# Shaping a minibinder to the helical face of a plasmid stabilization protein

A leucine on one of the target's helices is where the starting binder's first helix, third helix and C-terminal loop converge. Around it lie more leucines and alanines, bordered by charged residues. The target is a plasmid stabilization protein from Candidatus Kaiserbacteria, and the binder has 88 residues. All structures and binding outcomes here come from computer models, not measurements.

Target sequence: MHKIDKFLAKLDPERRAKVLAVLLQIRAGDFQGLNLKKLKTAGPLYRVRVGKCRIIFEMDTSGIRLTDIDFRNDNTYKGY

Starting binder: MEESRRREEEEARRRLEELYDEFERAFISWALSYQEEGSEEARRKAIEYYRRMKEAAKELGSTEYKKRFERYSKVFKTKLSKLFRKAQ

In silico complex, binder last:
Amino acid sequence: MHKIDKFLAKLDPERRAKVLAVLLQIRAGDFQGLNLKKLKTAGPLYRVRVGKCRIIFEMDTSGIRLTDIDFRNDNTYKGY
Amino acid sequence: MEESRRREEEEARRRLEELYDEFERAFISWALSYQEEGSEEARRKAIEYYRRMKEAAKELGSTEYKKRFERYSKVFKTKLSKLFRKAQ
């Protein structure tokens, strides 16, 4: 919780509001309009992108659990 | 005399700006607590501080604070009840 608070506090107000609303939308199980992607991992991990932010969460029959929020492009550069 | 009134107006505005910032931080904190826990308390508090931000921005009246609050209202205005669903 405190880590996510600090993360959001560093965002400009417009991006902060958008990310917060998306977090709440994910908790509600509402993915309408979201850039949702299932990650190729052993677990039930998903990613939603909001501009330059990405939200990683688990989703299965047990529910939805937020795992991480990250600023970076997940493919920032491999080359060169 | 004019200096005293001017000082009082500046202090009142500074205080109201501080209140907006406090309400904004509280809204974000309670909304995140709700996102994580889903408690009825976090739900009520988040909605309460959203309302307080709205009222403070309205009372400030400046273009700056109206725009700051609009960034939240753009995404929460008609979705507030859907995004903060009441516990069953």
């Amino acid at each position: 919780m405190h880590k996510i608070d600090k993360f959001l506090a560093k965002l400009d107000p417009e991006r902060r509001a958008k990310v917060l609303a998306v977090l709440l939308q994910i908790r509600a199980g509402d993915f309408q309009g979201l850039n949702l992607k299932k990650l190729k991992t052993a677990g039930p991990l998903y990613r939603v992108r909001v501009g330059k932010c990405r939200i990683i969460f688990e989703m299965d029959t047990s529910g939805i659990r937020l795992t991480d929020i990250d600023f970076r492009n997940d493919n920032t550069y491999k080359g060169y | 005399m004019e200096e005293s009134r001017r000082r009082e107006e500046e202090e009142a505005r500074r205080r109201l700006e501080e209140l907006y910032d406090e309400f904004e931080r509280a809204f974000i904190s309670w909304a995140l607590s709700y996102q994580e826990e889903g408690s009825e308390e976090a739900r009520r508090k988040a909605i309460e501080y959203y309302r307080r931000m709205k009222e403070a921005a309205k009372e400030l009246g400046s273009t700056e604070y109206k725009k700051r609050f609009e960034r939240y209202s753009k995404v929460f205005k008609t979705k507030l009840s859907k995004l903060f669903r009441k516990a069953q």

Each trial mutates the template, meaning the best binder so far, and is judged against it.

## Trial 1: L32F

In the L32F variant, the predicted hold on the target is much weaker. Binder Leu32, on helix 1, nestles against target Met1, Asp5, Leu8 and Leu20. With phenylalanine there is no reliable pose, perhaps because a rigid ring fits this spot less well than a branched chain. The template stays.

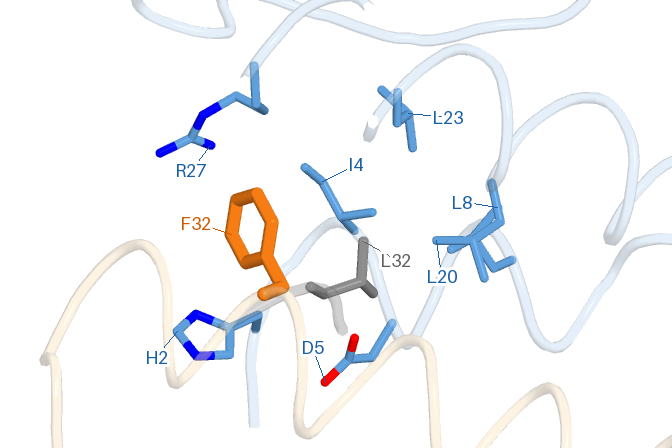
L32F near target Asp5, Leu8 and Leu20, with the old side chain in gray, the new in orange and target residues in blue. Each close-up shows one of several predicted models, with close polar atoms joined by dashes; the text goes by what most predictions agree on, which may be fewer bonds.

## Trial 2: S33A and S73A

For S33A with S73A, the computed verdict is neutral. Binder Ser33 on helix 1 only grazes target Met1, while Ser73 on helix 3 makes no lasting contact, and neither alanine engages the target. These hydroxyls seem to contribute little, and the pair is not kept.

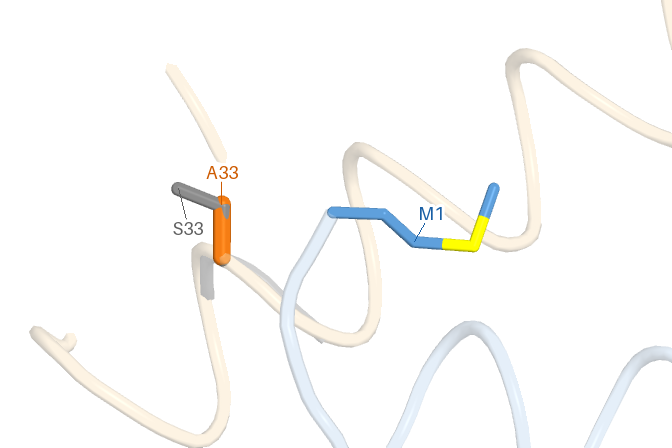
S33A beside target Met1.

## Trial 3: L32K, R71Y and F76W

Swapped into the template, L32K, R71Y and F76W severely impair predicted binding. Lysine brings charge to a largely nonpolar contact. On helix 3, tyrosine replaces an arginine lying against target Pro13 and Glu14, and tryptophan enlarges a ring resting on target Leu20, Ala21 and Leu24. No dependable complex emerges to separate these effects, and all are dropped.

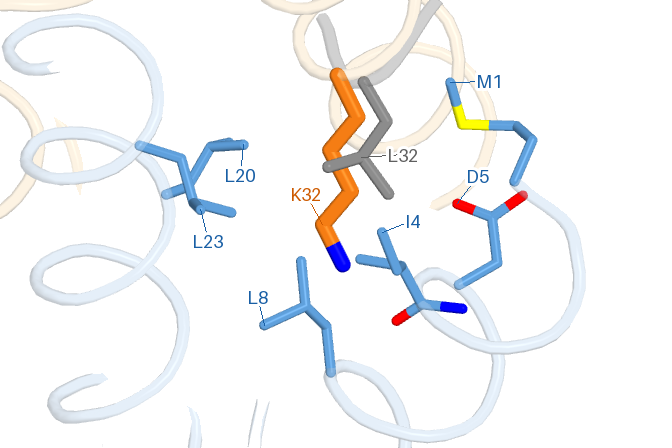
L32K, overlaid on the earlier pose, near target Met1, Leu8 and Leu20.

## Trial 4: L83M

The modelled grip of the L83M variant loosens. Binder Leu83, in the C-terminal loop, leans on target Leu24 and Gln25. Methionine is also nonpolar but more flexible, which might make it a poorer anchor, although the pose is too uncertain to tell. Leucine stays.

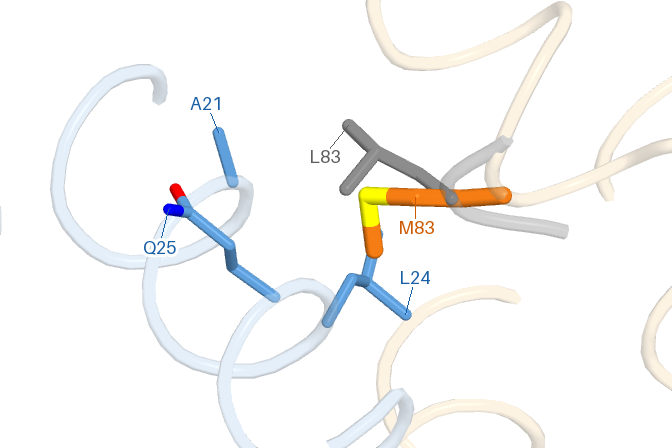
L83M, overlaid on the earlier pose, near target Ala21, Leu24 and Gln25.

## Trial 5: V75L and F76L

The V75L and F76L variant is predicted to bind more weakly than the template. Binder Val75 covers target Ala17, Lys18 and Ala21, with Phe76 beside it. Growing one side chain and shrinking the other reshapes how helix 3 meets the target, but without a trustworthy pose neither can be singled out. The pair is discarded.

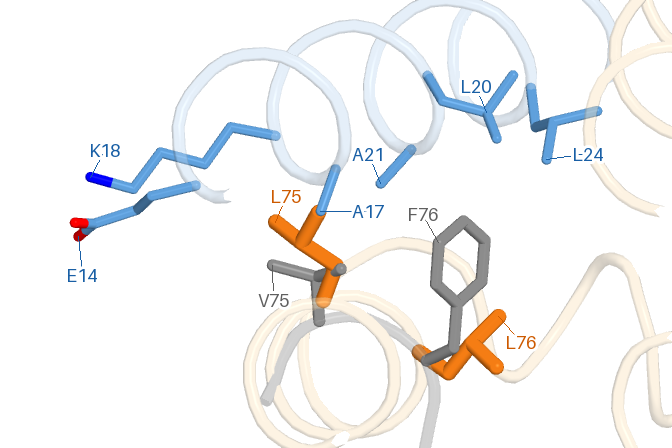
V75L and F76L, overlaid on the earlier pose, near target Ala17, Ala21 and Leu24.

## Trial 6: G38Y, R71F and F76M

Consider G38Y, R71F and F76M. Predicted affinity falls far below the template's. Binder Gly38, in the loop after helix 1, just brushes target Arg27. The variant adds a ring there, puts another by target Pro13 and Glu14, and removes the one at binder position 76. Its placement is unresolved, so the cause is unclear and nothing is kept.

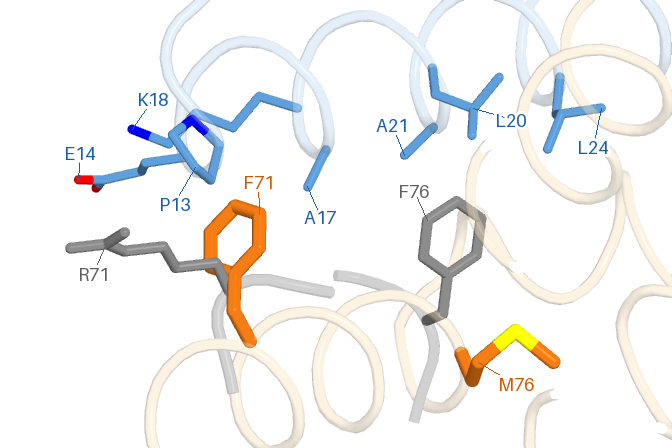
R71F and F76M, overlaid on the earlier pose, near target Pro13, Glu14 and Leu20.

## Trial 7: A31M, Y34W and E36Q

With A31M, Y34W and E36Q, the computed hold is much weaker. These helix 1 positions touch target Leu20, Leu24 and Met1, respectively. Two side chains grow and the third loses its charge. Crowding is plausible, but there is no credible pose to confirm it. The template is unchanged.

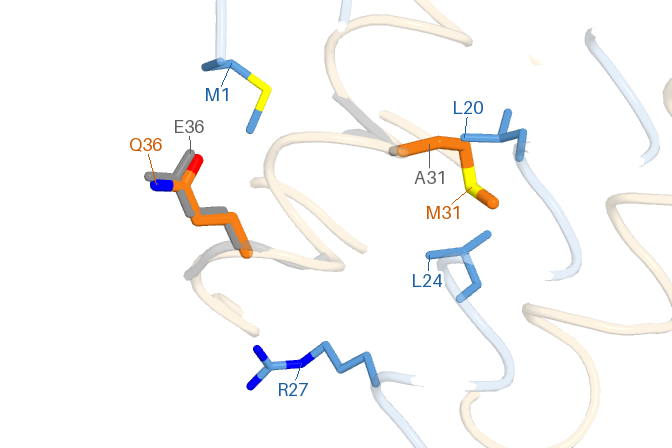
E36Q and A31M, overlaid on the earlier pose, near target Met1 and Leu20.

## Trial 8: R71A, F76L and K82P

Looking at R71A, F76L and K82P, the predicted verdict is favorable. Binder Ala71 still meets target Glu14 but not Pro13, and Leu76 retains only target Ala21. In the binder's loop, Lys82 scarcely reached target Ala28, whereas Pro82 rests on target Leu24. Binder Gln35 also gains a hydrogen bond to the backbone of target Leu23.

Smaller side chains may let helix 3 settle, and proline may stiffen the loop, but the credit is shared. F76L also appeared in trial 5, so its companions evidently matter. This variant becomes the template.

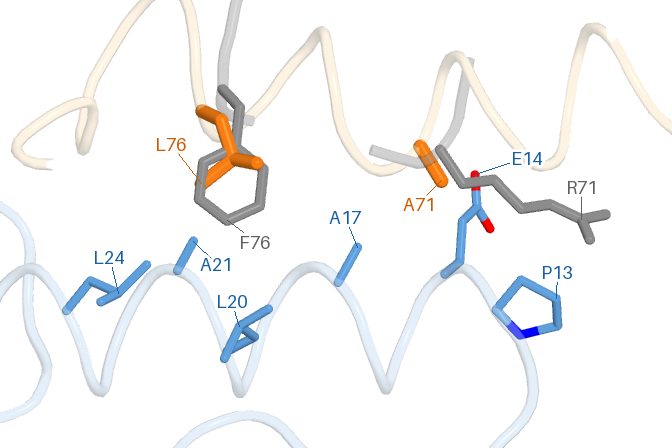
F76L and R71A near target Pro13, Glu14, Ala21 and Leu24.

## Trial 9: Q35V

Introduced into the template, Q35V greatly boosts predicted binding. On helix 1, valine gives up glutamine's hydrogen bond to target Leu23 and its packing against target Arg27. It keeps the contacts with target Leu23 and Leu24 and the backbone hydrogen bond to Arg27. Elsewhere, binder Tyr34 regains contact with target Leu24, and binder Tyr72 hydrogen-bonds to target Arg16.

A compact nonpolar group probably suits these leucines better than an amide, which is costly to strip of water. Q35V is carried forward.

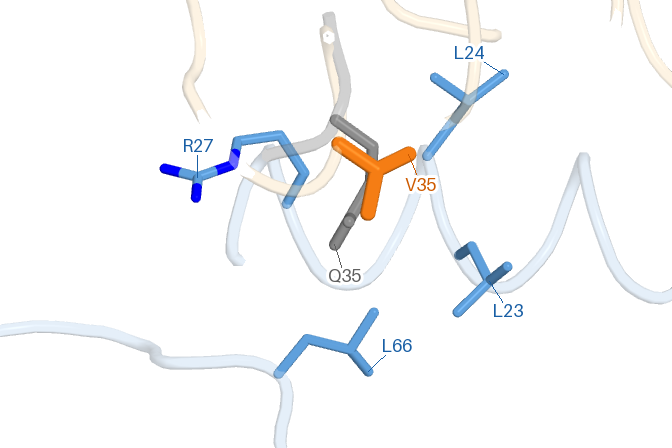
Q35V near target Leu23, Leu24, Arg27 and Leu66.

## Trial 10: Y34Q

The predicted grip of the Y34Q variant loosens sharply. Binder Tyr34 lies on target Leu24, whereas glutamine finds no stable partner. The binder shifts, its Ala71 leaves target Pro13 and Glu14, and its Arg68 approaches the like-charged target Arg16. A new salt bridge from binder Lys79 to target Asp30 does not compensate. The ring appears to steady the whole arrangement, and it stays.

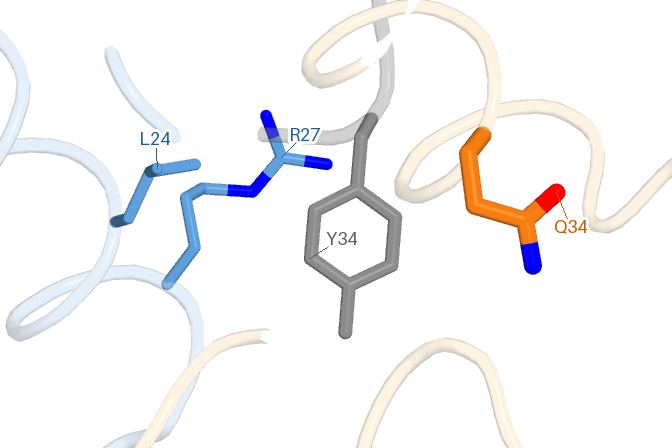
Y34Q near target Leu24 and Arg27.

## Trial 11: I28V and A31V

The I28V and A31V variant is predicted to bind more strongly than the template. On helix 1, position 28 keeps target Leu8 and trades Arg16 for Leu20, while Val31 reaches target Leu24 as well as Leu20. Binder Glu36 now packs against target Leu66, on a strand, and hydrogen-bonds to its backbone. Moving bulk along the helix may improve the fit, though neither mutation is tested alone. Both enter the template.

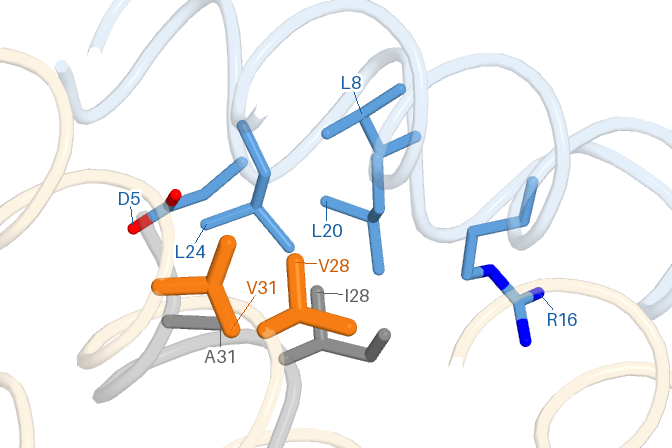
I28V and A31V near target Leu8, Arg16, Leu20 and Leu24.

## Trial 12: E24W, V35W and P82V

Consider E24W, V35W and P82V. Computed affinity drops steeply. The variant removes the salt bridge from binder Glu24 on helix 1 to target Arg16, puts a large ring where Val35 fits among target Leu23, Leu24, Arg27 and Leu66, and replaces the proline against target Leu24 and Ala28. Any of these could hurt, and no convincing pose forms. None is kept.

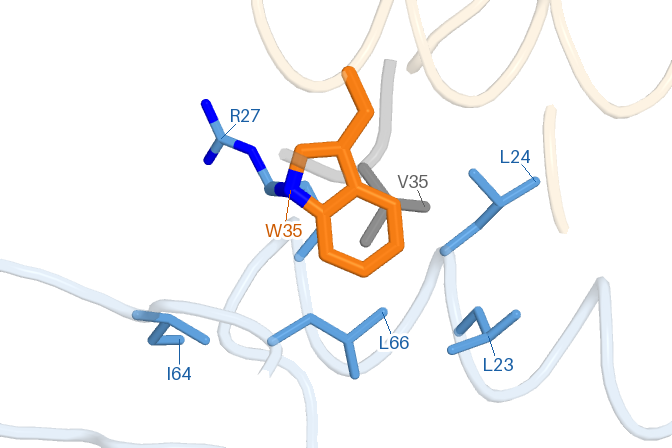
V35W near target Leu23, Leu24, Arg27 and Leu66.

## Trial 13: Y34R, V35F and R68P

In the Y34R, V35F and R68P variant, the modelled hold is far weaker. Arginine brings positive charge toward target Arg27, and phenylalanine may overfill the valine's site. Binder Arg68 touches target Pro13, and proline in its place could distort helix 3. With no settled pose, these explanations remain conjecture. The template stands.

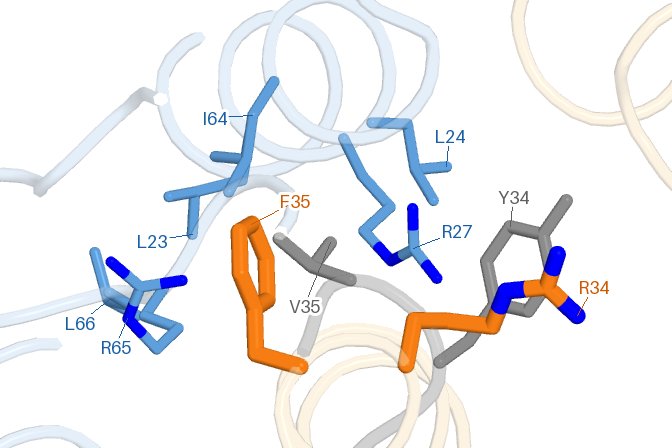
V35F and Y34R near target Leu23, Leu24, Arg27 and Leu66.

## Trial 14: E36V and P82R

For E36V with P82R, the predicted verdict is unfavorable. Binder Glu36 touches target Met1, Arg65 and Leu66, but valine keeps only Met1 and cannot form the side-chain hydrogen bond. Arginine loses proline's contacts with target Leu24 and Ala28, and binder Val35 slips off target Arg27 and Leu66. Either mutation could be responsible, and both are dropped.

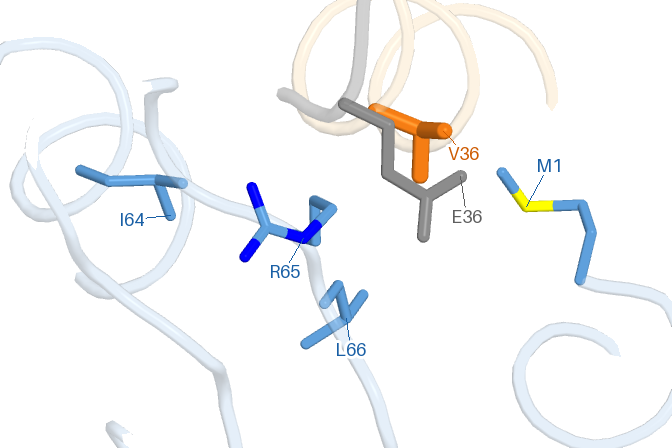
E36V near target Met1, Arg65 and Leu66.

## Trial 15: V31I

Placed in the template, V31I leaves predicted binding about the same. Isoleucine touches target Leu20 and Leu24 just as valine does, while binder Val35 loses its contact with that Leu24. The extra carbon seems to fit without adding anything, so valine stays.

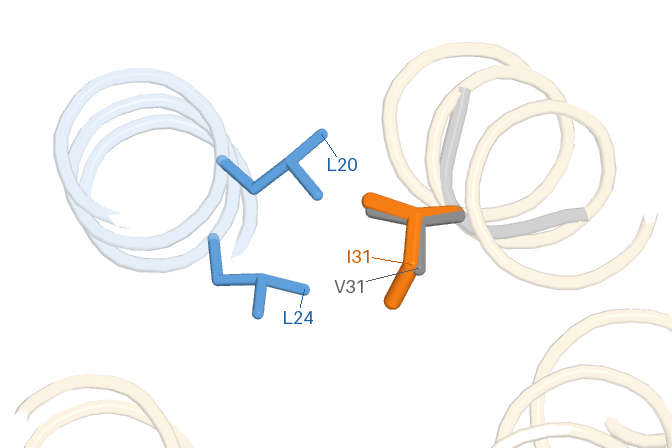
V31I near target Leu20 and Leu24.

## Trial 16: E37R

The computed grip of the E37R variant neither tightens nor loosens. At the end of helix 1, glutamate and arginine both merely skim target Arg27, which probably explains why reversing the charge matters so little. The mutation is not adopted.

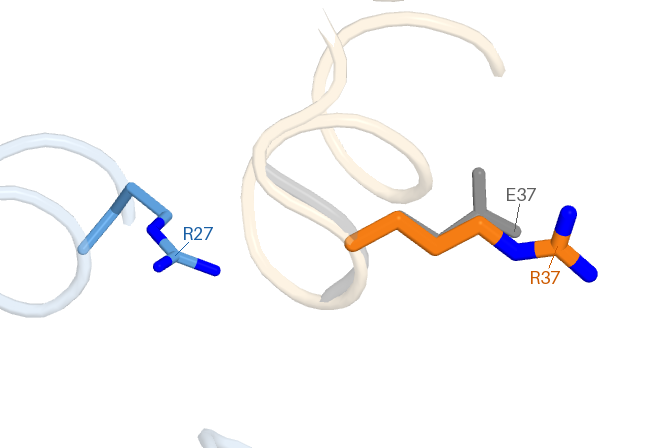
E37R beside target Arg27.

## Trial 17: G38Y

The G38Y variant is expected to bind less well than the template. Tyrosine packs against target Arg27, which glycine hardly reached, but binder Glu36 loses its hydrogen bond to target Leu66. The loop may need glycine's backbone freedom to position the end of helix 1. Glycine stays.

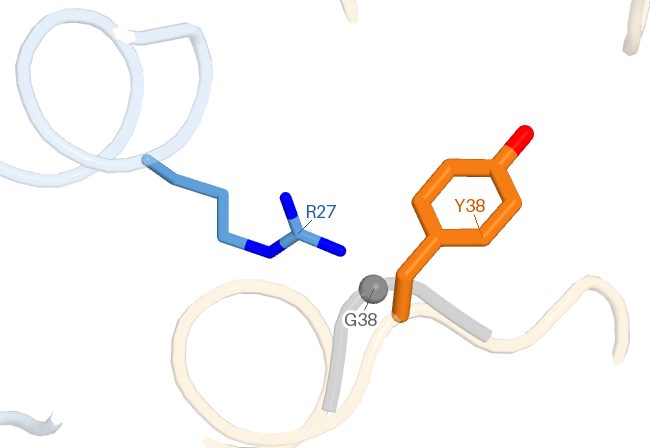
G38Y beside target Arg27.

## Trial 18: V28L and L32F

Consider V28L with L32F. Predicted affinity is greatly lowered. Binder Leu28 trades target Leu8 for Arg16. Binder Phe32 keeps target Ile4 and Leu8 and reaches Leu23 and Leu66, but leaves Met1 and Asp5, and binder Glu36 also loses that Met1. Trial 1 makes the ring the likelier culprit, though V28L may contribute. Neither is kept.

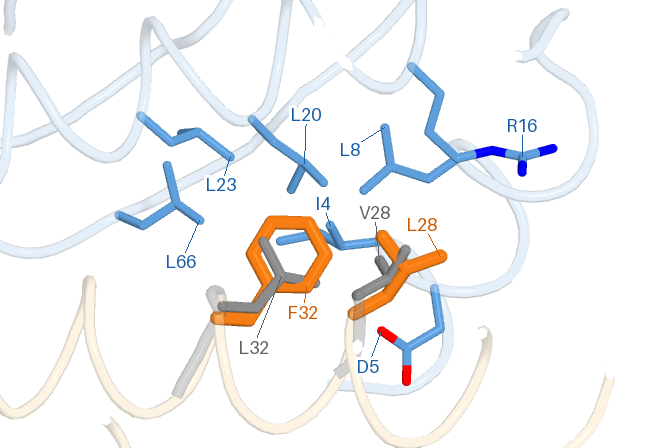
L32F and V28L near target Ile4, Leu8, Arg16 and Leu20.

## Trial 19: L80F and L83A

With L80F and L83A, the modelled hold is essentially unchanged. In the binder's C-terminal loop, Phe80 reaches target Leu24, which Leu80 did not, while positions 82 and 83 lose contact with the target. One nonpolar cover seems to substitute for another, and the template is retained.

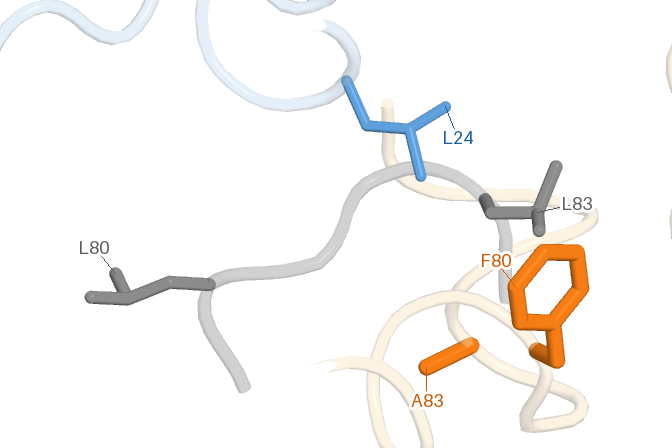
L80F and L83A near target Leu24, with the old binder overlaid on the new pose.

## The resulting binder

The best design is the template from trial 11, carrying I28V, A31V, Q35V, R71A, F76L and K82P. Its interface is modelled with confidence, and it is predicted to bind far better than the starting binder.

Final binder: MEESRRREEEEARRRLEELYDEFERAFVSWVLSYVEEGSEEARRKAIEYYRRMKEAAKELGSTEYKKRFEAYSKVLKTKLSPLFRKAQ

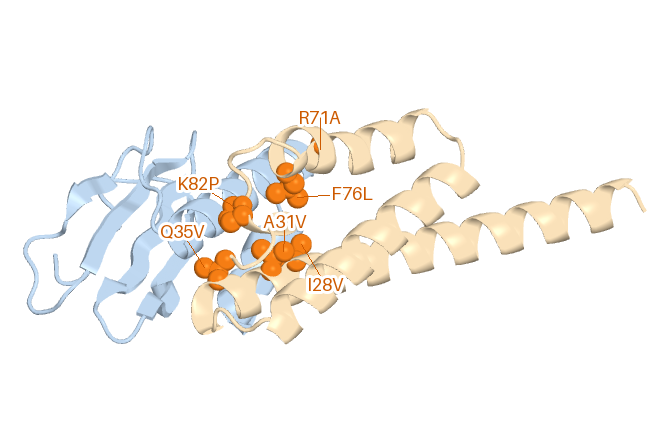
The final complex, with the target in pale blue, the binder in pale orange and side chains that differ from the start as orange spheres.

## What this target wants

The predictions favor compact nonpolar side chains on helix 1 against target Leu8, Leu20, Leu23 and Leu24: valine at binder positions 28 and 35, valine or isoleucine at 31, and leucine at 32. The clearest single-mutation evidence supports Val35 and the ring of Tyr34.

On helix 3, the favored design sets Ala71, Val75 and Leu76 against the target stretch from Pro13 to Ala21, while Pro82 and Leu83 in the loop cover target Leu24. Polar contacts line the rim, with binder Glu24 and Tyr72 meeting target Arg16, binder Lys74 pairing with target Glu14, and binder Glu36 bonding to the backbone of target Leu66. Their individual worth is untested.

The predictions disfavor phenylalanine at binder position 32, glutamine at 34, tyrosine at 38 and methionine at 83. Rings at 35 or 71 also look risky, though they appear only alongside other mutations. Across these models, a close fit seems to count for more than added bulk.